# Reading substitutions in a minibinder against a DUF7718 protein

The target is a DUF7718 domain-containing protein from Haloferacales, possibly just one domain of it. Its site combines a strand available for backbone pairing, a glutamine-rich loop, and a helix beside further strands.

Target sequence: MSAPSLPTGYDVSKHVPAGRRDCLLTVGFDQHQQQIPRFLVQLHYRVAADPIEWTAIARMDHNETSALGHDVYYKGLHVDVARRSQPTVHLQLAHAPLPISRGAVIRGCANYLKREAEYFVDVFEEHRSPGRPPPWSDGGEPTPMFIRSRRVEEKT

Starting 70-residue minibinder: GKWLFEVLYMGEIYGALVDITEKDGVKTHRVLAAIDPKGEPYPTNYIFDSNDEEEAREKIFDVIWLYVVR

Modelled complex:
């Protein structure tokens, strides 16, 4: 596959560029009125080229709909980090409470995984220990600027 | 009524078409479409209540990012 499979079971899913030719992000989230009750952001790494194989090497998720789910507003932000020949590790990035909306958290996760893709590849290939992940920052992304808003006139 | 928002983000201009209605002092926002920099609309059905303009703009941009930012 020229791209990793999108996550299944979510209302909306998409690929997002990861800033490297050998990486791609996937994002999945549920749309429910005023809330996003769960989401999944994954960094995928192309582990083989002939045939092409993708594997998820970093995963950040949120789930408010299950008692066993990871609710980031209760448990904080973590990242699940894969390694080629060792078990996945779970690394804490931020403690609850988080001061930002669910949409901003998803965007923050995507930007973090994109920014730190080299770290996650190095950890996956076991060239680096996972023990000190790059710091989380919810303020490092460019801010949108609303430049115009106008009423749309009805046609007669 | 329907409002068209234009948002500059990372050198591109995005849009959102939002139907804003008010009942009993509460403004409901229905984001009808997110619009990419080429002007192509992507239907959404994201609905939220807010009387705070800054909160509403933040949520509108969240929809834009989720649907049309690549």
């Amino acid at each position: 596959m020229s791209a990793p499979s999108l996550p299944t079971g979510y209302d909306v899913s998409k690929h997002v560029p990861a800033g490297r030719r050998d990486c791609l992000l996937t994002v999945g989230f549920d749309q429910h009125q005023q809330q996003i009750p769960r989401f999944l952001v994954q960094l995928h790494y192309r582990v083989a080229a002939d045939p092409i194989e993708w594997t998820a090497i970093a995963r950040m998720d949120h789930n408010e709909t299950s008692a066993l789910g990871h609710d980031v507003y209760y448990k904080g932000l973590h990242v699940d980090v894969a390694r080629r020949s060792q078990p996945t590790v779970h690394l804490q990035l931020a403690h609850a409470p988080l001061p930002i909306s669910r949409g901003a958290v998803i965007r923050g996760c995507a930007n973090y995984l994109k920014r730190e893709a080299e770290y996650f590849v190095d950890v996956f290939e076991e060239h680096r220990s996972p023990g000190r992940p790059p710091p989380w920052s919810d303020g490092g992304e460019p801010t949108p600027m609303f430049i115009r808003s106008r009423r749309v006139e009805e046609k007669t | 009524g329907k409002w068209l928002f234009e948002v500059l983000y990372m050198g591109e201009i995005y849009g959102a078409l939002v139907d804003i209605t008010e009942k009993d002092g509460v403004k409901t926002h229905r984001v009808l479409a997110a619009i990419d920099p080429k002007g192509e609309p992507y239907p959404t059905n994201y609905i939220f209540d807010s009387n705070d303009e800054e909160e509403a703009r933040e949520k509108i941009f969240d929809v834009i990012w989720l649907y049309v930012v690549r």

All structures and binding outcomes here are computed, and none has been checked by experiment. Each mutant is built on, and compared with, the best sequence so far, called the working design.

## 1. I13F/Y46S/R57Y

What follows from I13F/Y46S/R57Y? The mutant is expected to reduce affinity. Originally, binder I13 and R57 touch target I147 and F146, respectively, while binder Y46 hydrogen-bonds to the backbone of target Q34. Serine may be too short for that bond, but the mutant cannot be placed reliably.

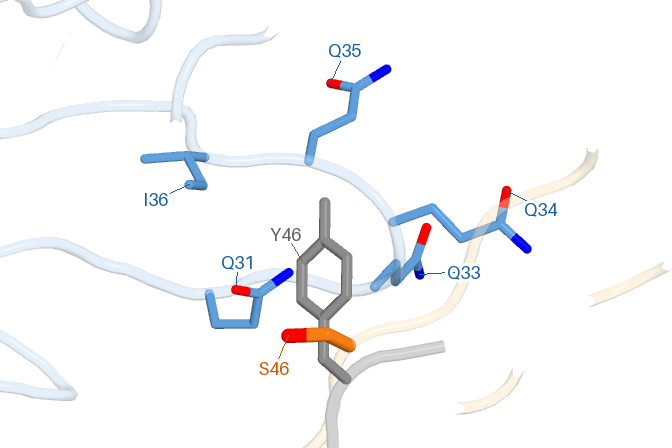
Binder Y46S, with the old side chain gray and the new orange, near target Q31, Q33 and Q34 in blue. Throughout, dashed lines are the polar contacts of just the one model drawn; the description keeps to bonds found in a majority of the models.

## 2. E6R/Y9F/F61Y

How does E6R/Y9F/F61Y fare? Reduced affinity is expected. Binder E6 pairs with target I147 and R148, where another arginine could be repelled. Y9F removes the hydroxyl available to target E141, and F61Y adds one near target P144 and F146. The new binding geometry is uncertain, so these remain possible causes.

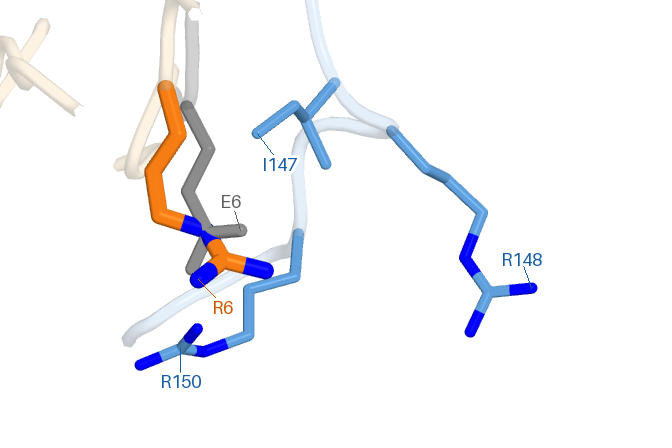
Binder E6R beside target I147, R148 and R150.

## 3. I47Y

What does I47Y do alone? It is expected to enhance affinity and enters the working design. Binder I47 makes a backbone hydrogen bond with target Q34, whereas the tyrosine rests against target Q33. Its broad ring may cover this polar loop better.

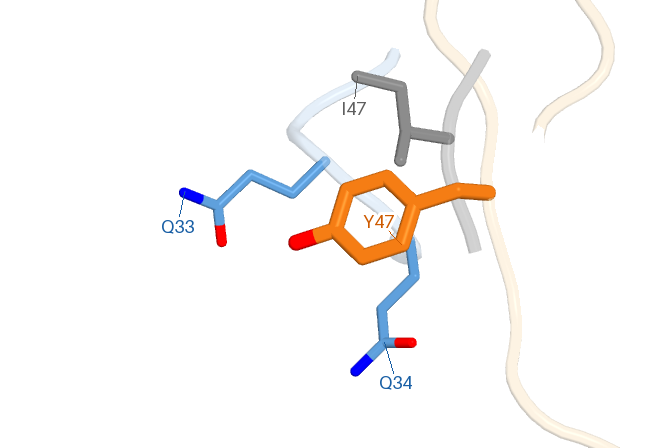
Binder I47Y beside target Q33 and Q34.

## 4. V7A/W65V

What happens with V7A/W65V? The pair is expected to reduce affinity sharply. Binder V7 meets target P144 and F146, and binder W65 lies across target I106, R107 and A110. Smaller side chains probably leave gaps, although no dependable model of the complex emerges.

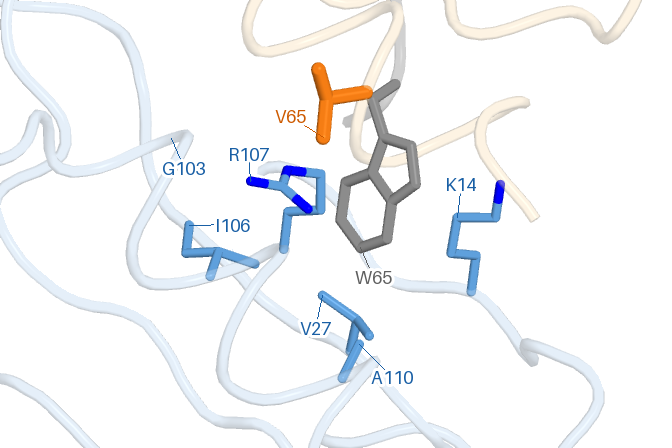
Binder W65V near target K14, I106, R107 and A110.

## 5. N45T

Does N45T make a difference? Affinity is expected to stay about the same, and the working design keeps asparagine. Binder N45 has a backbone hydrogen bond to target Q31, while threonine only grazes target Q31 and Q33. That bond apparently contributes little.

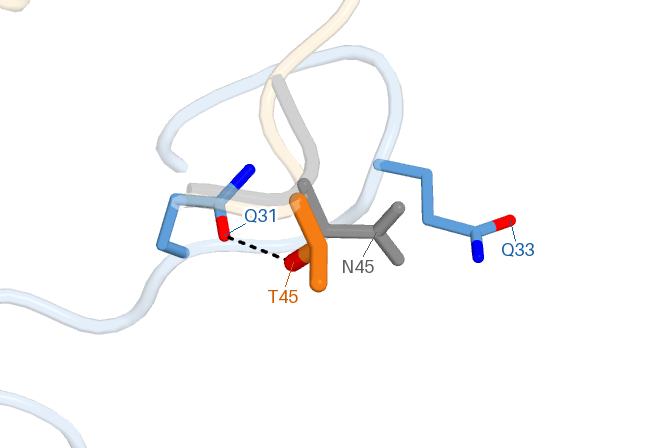
Binder N45T beside target Q31 and Q33.

## 6. F5L/L66Q

Where does F5L/L66Q lead? A large reduction in affinity is expected. Binder F5 sits against target F146 and S149, and binder L66 against target F29 and I106. Losing the ring or accommodating the longer glutamine could be costly, but the mutant's placement is too uncertain to tell.

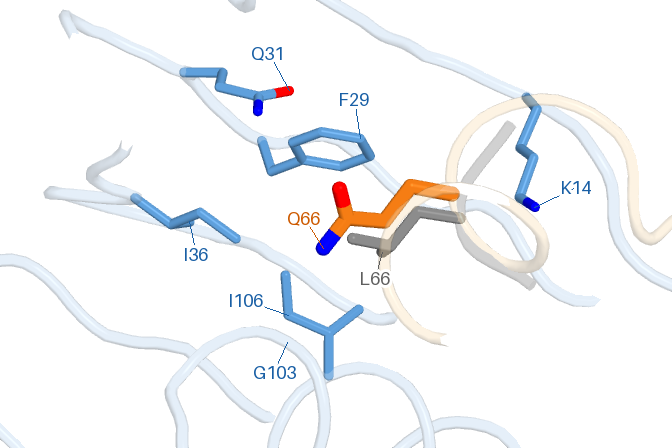
Binder L66Q near target K14, F29, G103 and I106.

## 7. E6Y/L8F/W65F

What is the effect of E6Y/L8F/W65F? It is expected to reduce affinity greatly. Binder E6 and L8 pair through their backbones with the target strand around M145 to R148, and binder W65 covers the target helix. New rings might disturb the pairing, and phenylalanine might cover less helix. No reliable structure settles this.

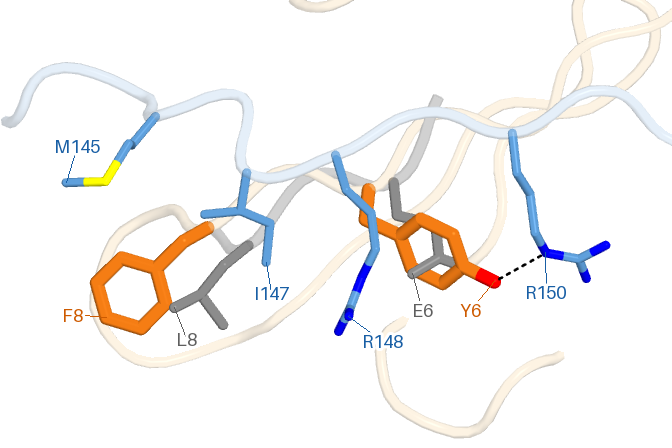
Binder E6Y/L8F along target M145, I147, R148 and R150.

## 8. Y9R/I60L

How does Y9R/I60L compare? This mutant is expected to reduce affinity. Binder Y9 lies against target P142 and P144. Arginine keeps the latter contact and forms a salt bridge with target E141, but binder positions 9 and 10 both leave P142. Binder L60 still meets target F146. An exposed charge pair may not repay the loss of a ring against prolines.

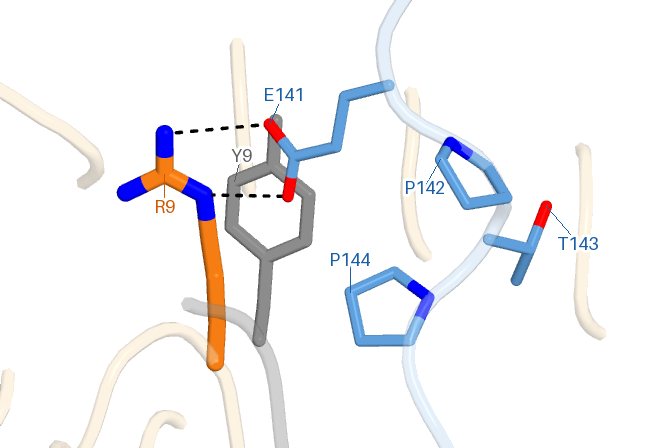
Binder Y9R beside target E141, P142 and P144.

## 9. F61E/D62L/W65E

What comes of F61E/D62L/W65E? Affinity is expected to be greatly reduced. Binder F61 and W65 both touch target R107, which forms a salt bridge with binder D62. The mutant removes both rings and that aspartate, and its binding arrangement is unresolved. Nearby glutamates seemingly cannot stand in for them.

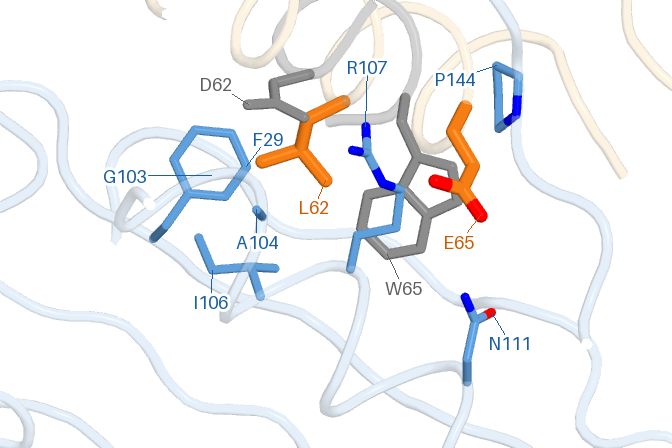
Binder D62L/W65E near target G103, I106 and R107.

## 10. I60V/L66A

Which way does I60V/L66A move affinity? A reduction is expected. Binder V60 retains contact with target F146. Binder A66 reaches target F29 but loses leucine's contact with target I106 and its backbone bond to target K14. Binder Y67 also leaves F29, suggesting that this end of the binder helix sits less snugly.

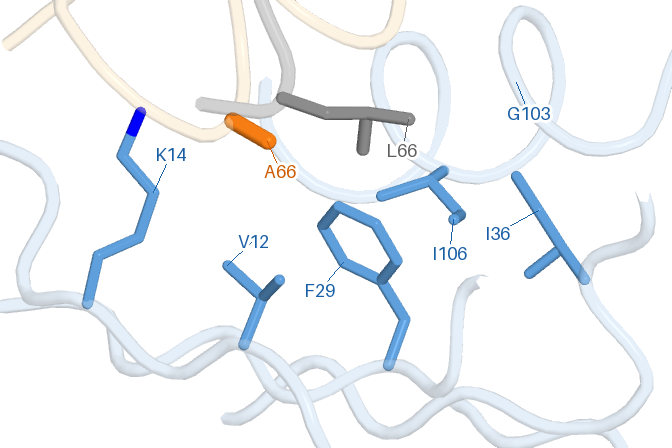
Binder L66A near target K14, F29 and I106.

## 11. Y46V/L66N

What happens with Y46V/L66N? The pair is expected to enhance affinity, and both substitutions are carried forward. Binder V46 keeps contact with target Q31 but leaves Q34. Binder N66 gives up target I106 while still touching F29 and, unlike alanine, preserves the backbone bond to target K14. This mutant alone cannot apportion the credit.

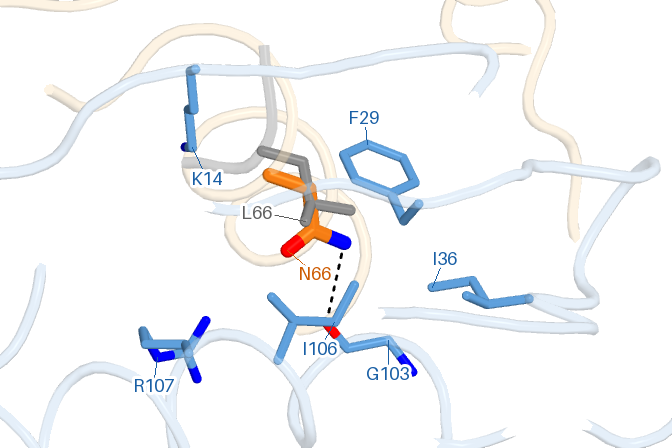
Binder L66N near target K14, F29, G103 and I106.

## 12. W3D/L8Y/F48Y

How does W3D/L8Y/F48Y fare? It is expected to reduce affinity substantially. Binder W3 spans target S149 to R151, whereas aspartate meets only R151, forming a salt bridge. Binder Y8 adds contact with target M145 and I147, binder V7 leaves target P144, and binder position 48 stays peripheral. Lost tryptophan coverage plausibly outweighs the gains.

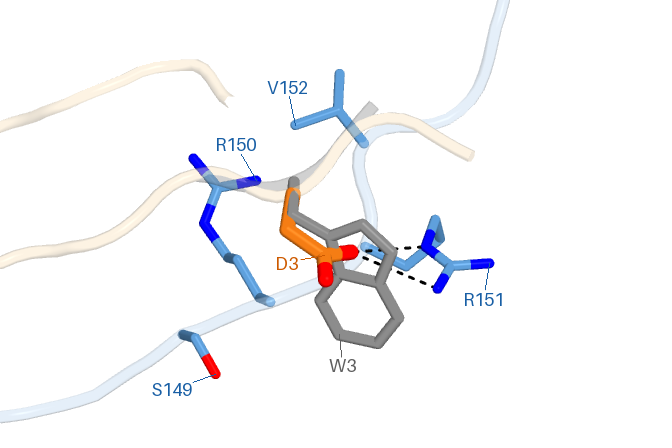
Binder W3D along target S149, R150 and R151.

## 13. K2F/E6D/W65F

What does K2F/E6D/W65F bring? A steep reduction in affinity is expected. Strand pairing survives, binder F2 gains contact with target E154, and binder D6 forms a salt bridge with target R150. However, binder F65 cannot reach target I106 as tryptophan does. That loss is a likely contributor, though it is not isolated.

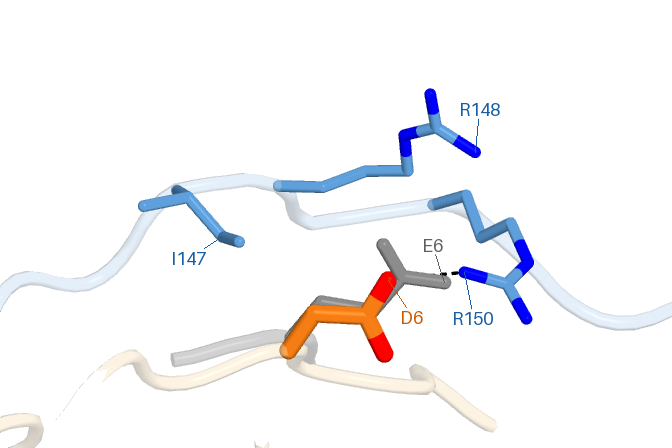
Binder E6D beside target I147, R148 and R150.

## 14. N66L

What does the reversion N66L do? It is expected to reduce affinity sharply. Leucine regains target I106, and binder D62 recovers a hydrogen bond to target S101, so the contacts do not explain the result. This single substitution does establish a predicted preference for asparagine over leucine in this background.

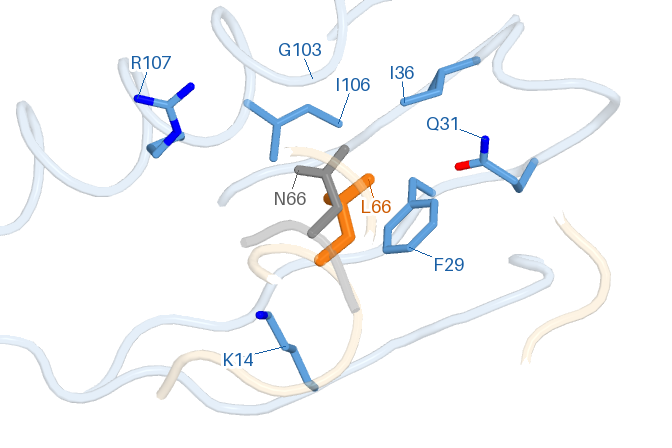
Binder N66L near target F29, G103, I106 and R107.

## 15. V7Y/Y47H/N66L

And what about V7Y/Y47H/N66L? Greatly reduced affinity is expected. Binder Y7 loses valine's contact with target P144, and binder H47 trades tyrosine's hydrogen bond to target Q33 for contact with Q34. Binder I60 and F61 both leave target F146, perhaps displaced by the new ring at position 7. N66L is already unfavorable alone, so the others' share is unclear.

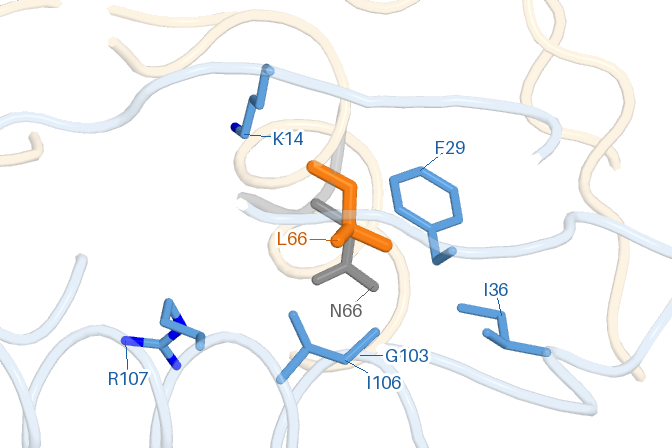
Binder N66L near target K14, F29 and I106.

## 16. V46I/R57F/R70Q

Where does V46I/R57F/R70Q lead? It is expected to enhance affinity and becomes the working design. Binder I46 extends from target Q31 to Q33, and binder N45 and Y47 gain backbone hydrogen bonds to that loop. Binder F57 touches target P144 as well as F146, which binder F61 leaves. Binder Q70 settles against target K14, which arginine only brushes. A ring plausibly suits the nonpolar patch, but any of the substitutions could contribute.

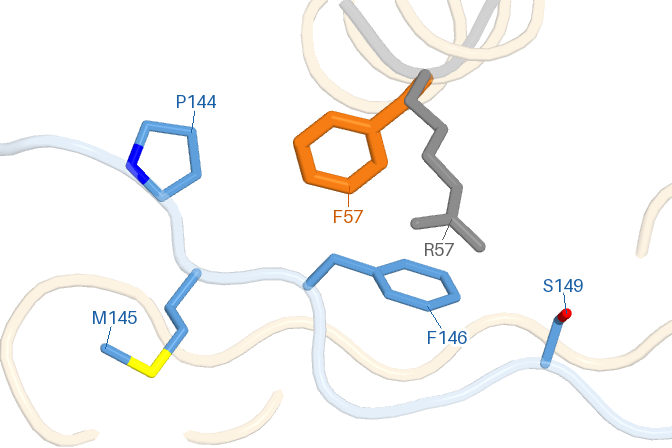
Binder R57F beside target P144, M145 and F146.

## 17. Y67M/V69I

What follows from Y67M/V69I? The pair is expected to reduce affinity greatly. Binder Y67 rests on target V12 and F29 and hydrogen-bonds to Q31, while the backbone of binder V69 bonds to target K14. Methionine lacks both ring and hydroxyl, a plausible cause, although the mutant has no trustworthy placement.

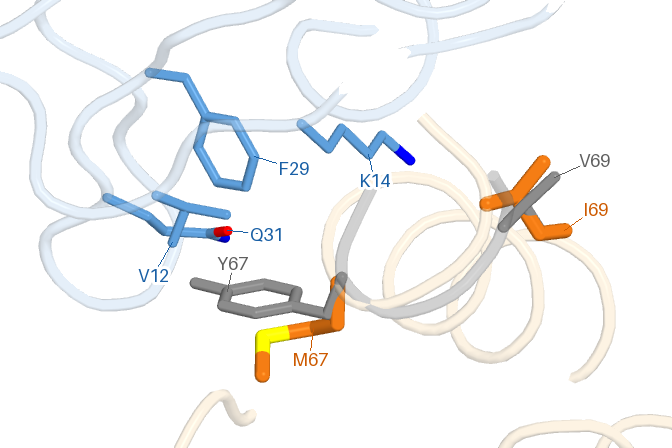
Binder Y67M/V69I, laid onto the earlier design's pose, near target V12, K14, F29 and Q31.

## The resulting design and what the target favors

The best design carries I47Y, L66N, R57F, R70Q and, by way of valine, Y46I. It is expected to enhance affinity greatly over the start, and its interface is modeled with confidence.

Final sequence: GKWLFEVLYMGEIYGALVDITEKDGVKTHRVLAAIDPKGEPYPTNIYFDSNDEEEAFEKIFDVIWNYVVQ

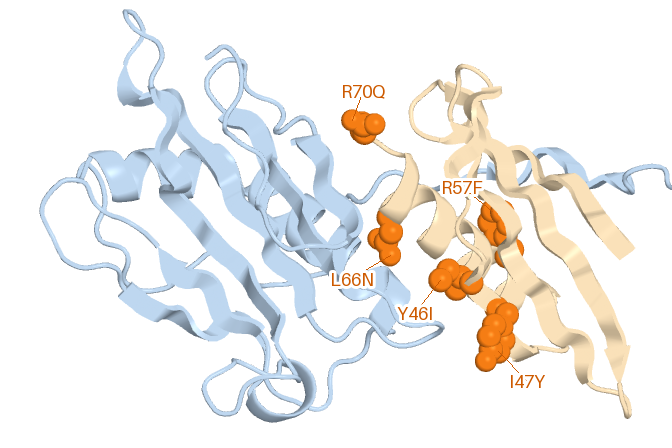
The final complex, with the target pale blue, the binder pale orange and side chains that differ from the start as orange spheres.

The predictions favor a binder strand whose positions 2, 4, 6 and 8 pair through the backbone with the target stretch from M145 to V152. Aromatic or nonpolar side chains at binder W3, F5, V7, Y9 and F57 cover that strand and the adjoining prolines. At the target's glutamine loop, the favored binder residues are a branched I46 and an aromatic Y47.

On the binder helix, the models favor aromatic F61 and acidic D62 at target R107, a large W65 across the target helix, and Y67 against target V12, F29 and Q31. They also favor the short amide of binder N66, which in the final model hydrogen-bonds to the backbone of target G103, possibly explaining its advantage.

The clearest substitution to avoid is a return to leucine at binder position 66. Every mutant replacing binder W65 also has much lower predicted affinity, though always alongside other substitutions. Likewise, both mutants that trade a ring on the binder strand for a salt bridge are expected to bind less well.